Shaping a nanobody against tRNA pseudouridine(55) synthase

This site on bacterial tRNA pseudouridine(55) synthase poses a problem of mixed chemistry. Arginines lie close to aspartates, with aromatic rings and prolines among them. A binder has to cover the nonpolar surfaces while giving suitable partners to the charged groups it shields from water.

Target sequence: MVLNIYKPLGWTPLQALDALRKVRPELQDAKMTYAGRLDPMAEGVLVVLVGEAVHTKEEYTKLDKTYEADIMFGIGTDTHDLLGMPTIRAAQKITNEQLEEAIKNMHGEKEYAFPIYSSKPVEGKPLFQWARENRMHEIKTPTRLMCVQSMRVIERRSVTGLALQDVIKKNIGNVAGDFRQEAIVAQWNALLGEKEKEIFDVVRVTVQCGSGTYIRTLAHTIGRQLGADAILARLVRTSVGPYAIGDSLRFDNKKQVEDANDSK

Starting nanobody: QVQLVESGGGLVQPGGSLRLSCAASGFTFEMYSMNWYRQVPGQGLEWVTSIDEYGGTYYADSVKGRFTVSRDNPKSTVSLQMNSLKPEDTGVYYCMAFNPYLGDEDHWGQGTQVTVSS

Here is the predicted structure of the unmutated complex.
């Protein structure tokens, strides 16, 4: 059996499986796994494999995906999303023409650097070990291929530092598990507390891409092409192969949070 | 309390096989990369293999083709199938969990002994 469920923002995939078991009592004792993880700050389609289908996980993980993503300019984080330690760079003005050119340049199969905390080995040890030792300058950062089939701007807006503080508190506050949320929120508040009236540019895009495409990396790369810091402020997976978000099994958000906490 | 508990070590003849397991608790397992390191007698700690938070696998050149790492996120376990074992594979094998989001948090098991001797 293959199920299409909606993973809420802030949940782990396993918490979504636990909620599914409670809504579908016939699945309480079934073997279940998910194909293709979602980050804590991501939401949307999660493909769930039940019973004998758990053995087909690799096949479903390799399916193409579609996303709706918000890219925020003027702030960087070490994770390239909101759930990381922020640094603020000087604000820059990005024209619509510059943005469309950067989006156009993202299309196709291209090489991207691995994130510095990746497990990709270099000279006999993982890249994250080089980063932890402050020895990244002794190596060449490895790359991988990612494929963007299409990317299109659907909305562009401005947000104030004050409005952003509210988004940060809400979205990080919903994250389950230990990701040092208190320290992250404190740093965001410290940086934005002096910038309440400052304007940050936010661009919403749709992305169609192959498996193994890290939308956080695409957001960071677009920023670099524009001479700016950029991070992923919102991510919704809208499809995995034939499984669309409109067909996803949804849970009551209040009940889902209570069920996730009880599943401990 | 974060815990990583390795098992499956032992004595085996050259060419033999062992399967190590690491049971994890007390953290959000599915979000961490899982790693195997070994302490070889007379040498330092050596990276052996990783399985990242996306399920991608990576191997040291010395074990590639002989070792297979896997993870079971619902059960919070990582496994290491070791085939065609050599005397130079002898050592204490440690399970390690690394948080790629923060870059500064890791957890270590207490290790399991693997001895390859004729």

All structures and outcomes here come from computed models of the complex, and none is measured. Residues are numbered sequentially along each chain, without an antibody numbering scheme. Each mutant is built on and compared with the current lead, the best design so far. Mutations are always in the nanobody, and target residues are labelled as such.

The first mutant combines D52E in CDR2 with Y101T in CDR3. D52 only grazes target S119, whereas Y101 rests against target D39, T79, L83, F179 and R216. Predicted affinity after these mutations is greatly reduced. The model finds no reliable placement, so the new contacts are unknown. Losing the large ring is a plausible cause, although D52E may contribute.

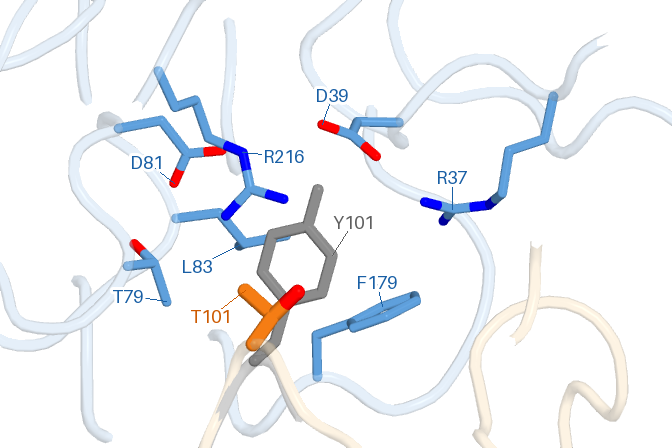
Y101T, laid onto the earlier design's pose near target D39, T79, L83, F179 and R216, with the old side chain gray, the new one orange and target residues blue. Here and below, any dashes link polar atoms that lie close in one sampled model; the text follows the consensus of the predictions, so the two can differ.

Y58F alters a CDR2 ring lying along target S119, K120 and P121, and G103F replaces a CDR3 glycine that brushes target Y117 and R132. Modelling suggests essentially unchanged binding, so the starting design stays. F58 keeps the same partners, hinting that the hydroxyl is dispensable. F103 meets target D78 and Y117 and hydrogen-bonds through its backbone to target R132, without a net benefit.

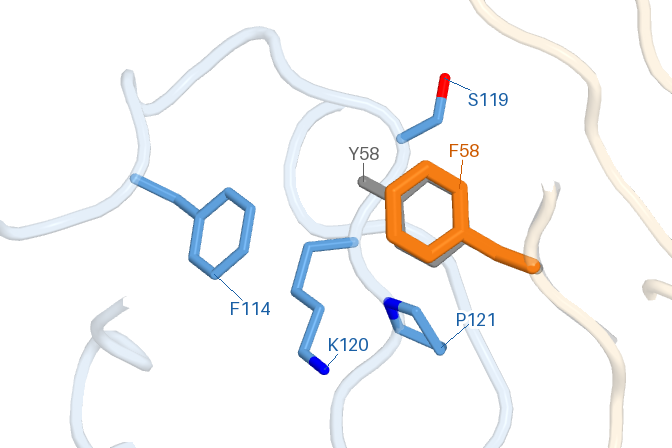
Y58F beside target F114, S119, K120 and P121.

Y54Q, P100T and Y101I come together. In CDR2, Y54 lies against target R37 and Y214 and hydrogen-bonds to target R216. In CDR3, P100 touches target Y117, and Y101 occupies the pocket around target T79 and F179. Predicted recognition is poorer than in the current lead. T100 keeps its contact, but Q54 and I101 hardly reach their neighbours, which again suggests an underfilled pocket without isolating it.

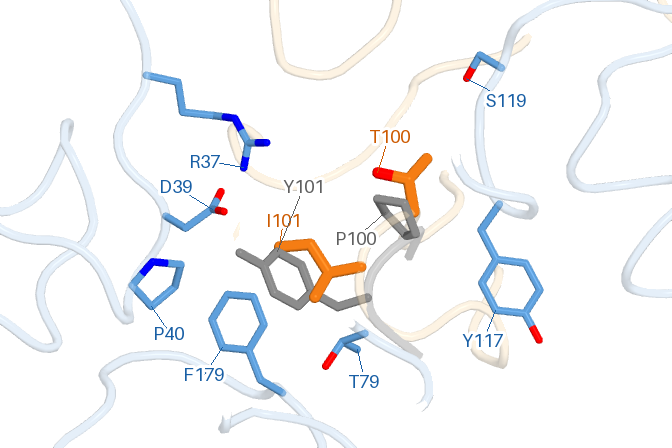
Y101I and P100T among target D39, T79, Y117 and F179.

Y58Q replaces the ring along target S119 to P121, while P100G removes the proline against target Y117. The pair appears detrimental to modelled binding. Q58 retains its partners, but G100 makes little contact, and nanobody framework residue W47 leaves target G124 and K125. Looser packing or a more flexible CDR3 could be responsible.

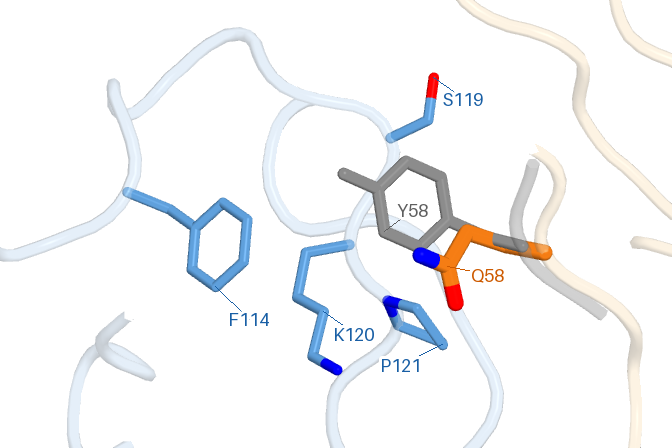
Y58Q alongside target S119, K120 and P121.

Y54F deletes the hydroxyl bonded to target R216, and D106Y replaces a CDR3 aspartate salt-bridged to target R132. This mutant is predicted to bind about as strongly as the current lead and is not kept. F54 still lies against target R37 and Y214, and Y106 leans on target R132. Neither lost polar interaction seems essential.

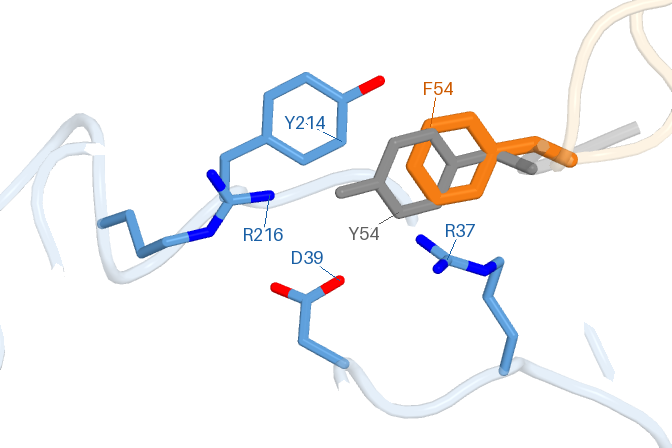
Y54F with target R37, D39, Y214 and R216.

T28A trims a CDR1 threonine that touches target T12, and D52N neutralizes the aspartate near target S119. Computed affinity is about the same, and neither mutation is retained. A28 only skims target T12 and F179, while N52 remains marginal, so both original side chains probably contribute little.

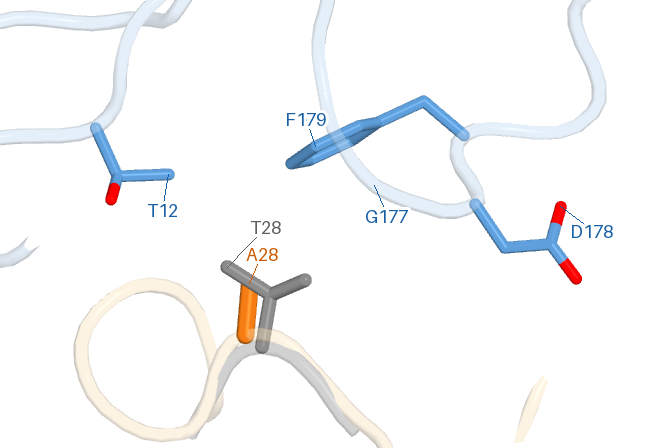
T28A near target T12, G177, D178 and F179.

M31E puts a charge where a CDR1 methionine contacts target T12, P13, P40 and F179. G103P accompanies it, replacing the glycine near target Y117 and R132. The calculation suggests better binding, and this mutant becomes the current lead. E31 forms a salt bridge with target R37 and still touches target F179. P103 sits against target Y117 and R180, its backbone bonding to target R132, and the backbone of nanobody Y101 gains a bond to target R180. Charge pairing and a stiffer loop may both help, but their shares cannot be separated.

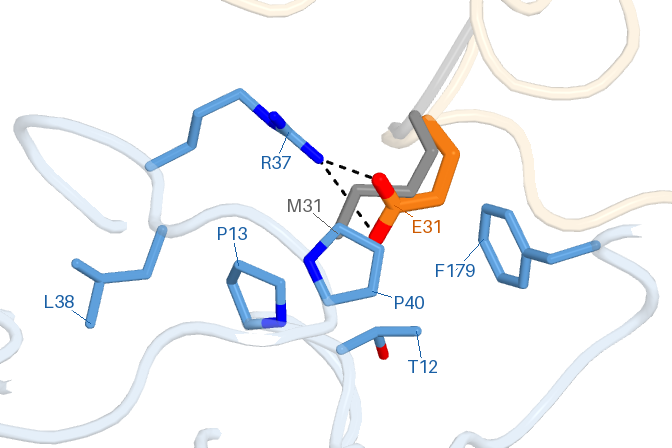
M31E among target T12, P13, R37, P40 and F179.

S33D changes a CDR1 serine hydrogen-bonded to target S119. Y54D replaces the ring against target R37 and Y214, whose hydroxyl now bonds to target D39 and R216. In this mutant, modelled recognition is poorer than in the current lead. D33 keeps the serine's bond, while D54 retains only target R37. Placing a carboxylate near target D39, or partly burying one at nanobody position 33, may be costly.

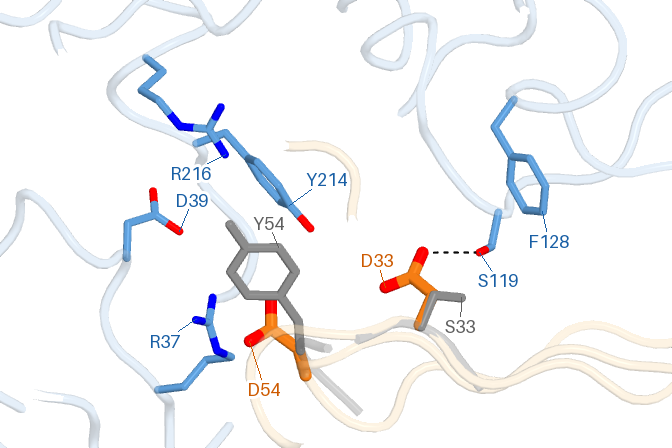
Y54D and S33D with target R37, D39, S119 and R216.

E30D shortens a CDR1 glutamate that contacts target T12, P13, L14 and Y34, and D106G removes the side chain paired with target R132. Together they appear inconsequential for predicted binding and are set aside. D30 still hydrogen-bonds to target Y34 and the backbone of target L14, which may suffice. G106 has almost no contact, so that salt bridge again looks optional.

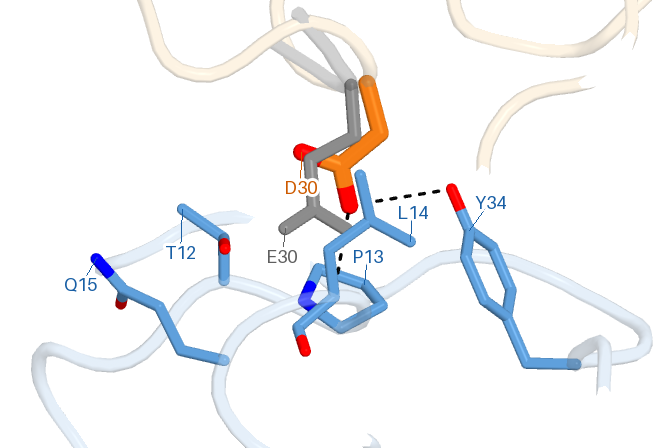
E30D beside target T12, P13, L14 and Y34.

T28D replaces the threonine on target T12, and E53D shortens a CDR2 residue that touches target R37 and bonds to it through the backbone. The mutant is expected to bind less strongly than the current lead. D28 merely grazes target G177, and D53 exchanges the backbone bond for a salt bridge with target R37. A new charge pair need not repay the contacts given up.

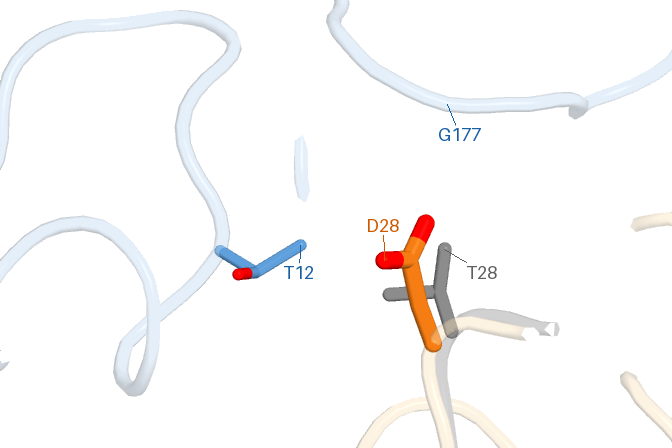
T28D near target T12 and G177.

T28D returns alongside E30D, changing the threonine on target T12 and the glutamate that reaches target T12, P13, L14 and Y34. Predicted affinity is improved, and both mutations join the current lead. D28 now touches target T12 and hydrogen-bonds to target Q15, D30 holds the backbone of target L14, and nanobody E31 gains contact with target P40. Aspartates often suit the start of a helix, as here, where backbone NH groups are exposed. Neither mutation brought a gain in its earlier pairing, so they may cooperate, or their earlier partners may have masked a benefit.

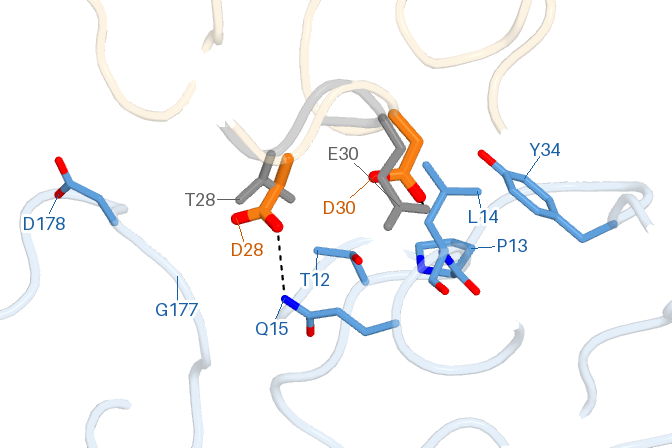
E30D and T28D around target T12, L14, Q15 and Y34.

G56D, L102N and E105K span two loops. G56 in CDR2 has no consistent partner. In CDR3, L102 lies against target D178, F179 and R180, and E105 sits near the like-charged target D178. Modelling suggests better binding, and all three enter the current lead. D56 forms a salt bridge with target R144 and K105 forms one with target D178. N102 hydrogen-bonds to that same aspartate while still touching target R180. Better charge matching is the likely explanation, though no single mutation can claim it.

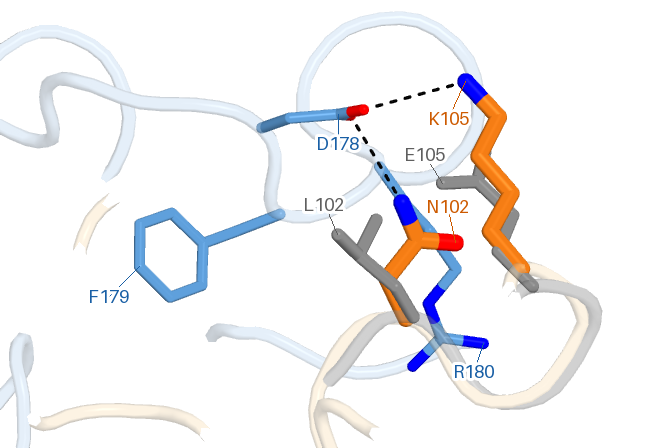
L102N and E105K with target D178, F179 and R180.

Y101K replaces the pocket tyrosine, which now hydrogen-bonds to target D81 and R216, and D106A removes the aspartate paired with target R132. Computed recognition is poorer than in the current lead. K101 gains a salt bridge with target D81 but lies near the positive target R216 and loses target P40 and L83. A106 makes little contact. Since earlier changes at position 106 were tolerated, the lysine is the likelier cause.

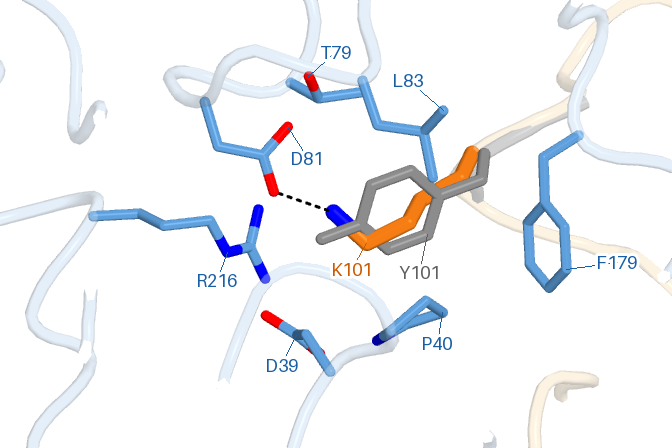
Y101K among target D39, D81, L83, F179 and R216.

Y54A strips away the side chain contacting target R37, Y214 and R216, and Y58F removes the hydroxyl beside target S119 to P121. The pair appears to matter little for predicted binding, and the current lead stands. A54 scarcely reaches the target, while F58 preserves its packing. Despite its contacts, Y54 seems dispensable here, so ring loss at this position is a weak explanation for earlier setbacks.

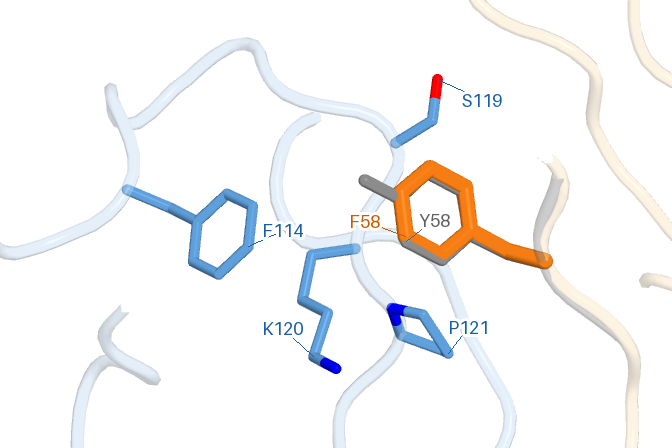
Y58F next to target F114, S119, K120 and P121.

D30M and E31I make two CDR1 acids nonpolar. D30 hydrogen-bonds to target T12, Y34 and the L14 backbone, and E31 pairs with target R37. This mutant is predicted to bind far less strongly than the current lead. M30 only rests on target L14, I31 lies against target D178 and F179, and the nanobody shifts, its D28 losing target T12 and Q15. Nanobody D52 and D56 pick up target R37 without rescuing the result. The two replaced acids probably help hold the binder in register.

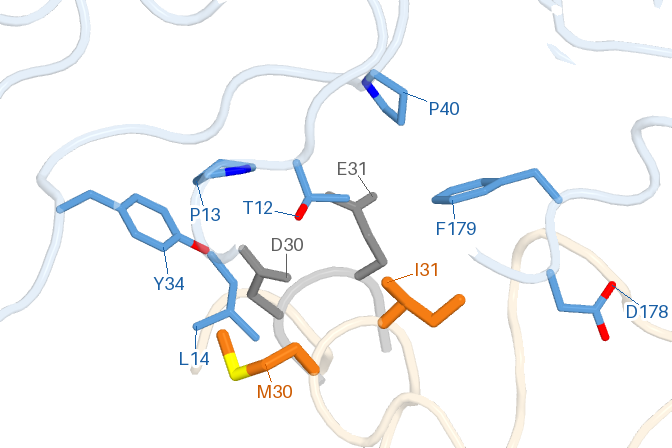
E31I and D30M with target T12, L14, Y34, D178 and F179.

N35F, Y54F and F98M alter all three CDRs. N35 touches target F128, Y54 bonds to target R216, and F98 nestles among target Y117, F128 and R132. Modelled affinity is sharply reduced. F35 contacts target S119, P126 and F128, F54 keeps its packing, M98 retains only target F128, and nanobody S33 loses its bond to target S119. Because Y54F was tolerated earlier, crowding at position 35 or losing the ring at 98 is more suspect.

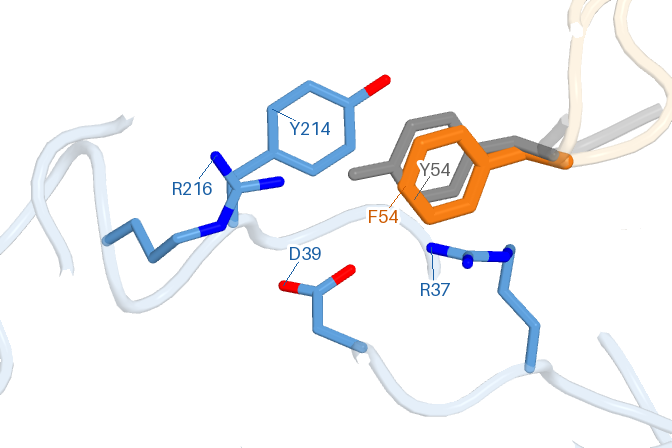
Y54F beside target R37, D39, Y214 and R216.

S50K enlarges a CDR2 serine that lightly touches target S119 and P126, while D56E lengthens the aspartate paired with target R144. The prediction suggests much poorer binding. K50 hydrogen-bonds to target S119, but E56 has no stable partner. Nanobody N35 leaves target F128, and hydrogen bonds to target R37 and R216 disappear. The lysine may crowd its neighbours, and glutamate may have the wrong reach for the salt bridge.

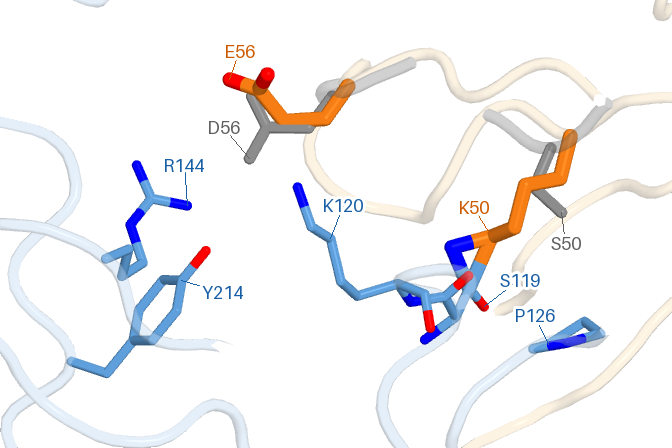
S50K and D56E with target S119, P126 and R144.

The best design carries T28D, E30D, M31E, G56D, L102N, G103P and E105K. Its interface is modelled with confidence, and its predicted binding is far better than that of the starting nanobody.

Final sequence: QVQLVESGGGLVQPGGSLRLSCAASGFDFDEYSMNWYRQVPGQGLEWVTSIDEYGDTYYADSVKGRFTVSRDNPKSTVSLQMNSLKPEDTGVYYCMAFNPYNPDKDHWGQGTQVTVSS

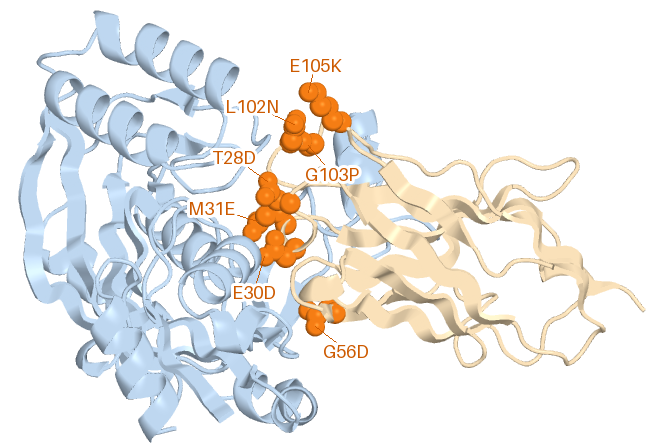
The whole final complex, with the target pale blue, the nanobody pale orange and side chains that differ from the start as orange spheres.

For this target, the predictions favor locally matched charges around an aromatic core. In CDR1, that means aspartates at 28 and 30 facing target T12 to Q15, and glutamate at 31 for target R37. Aspartate at 56 suits target R144, while asparagine at 102 and lysine at 105 suit target D178. The favored packing comes from Y101 in its pocket, F98 against target Y117 and F128, proline at 103 and an aromatic ring at 58. Nanobody positions 54 and 106 look more forgiving.

The models argue against replacing Y101 with a small, aliphatic or positive side chain, and against making positions 30 and 31 nonpolar. They also counsel caution with bulk at 35 or 50, acids at 33 and 54, glycine at 100, and changes in acid length at 53 or 56. Because these mutations all came in combinations, each preference remains an inference.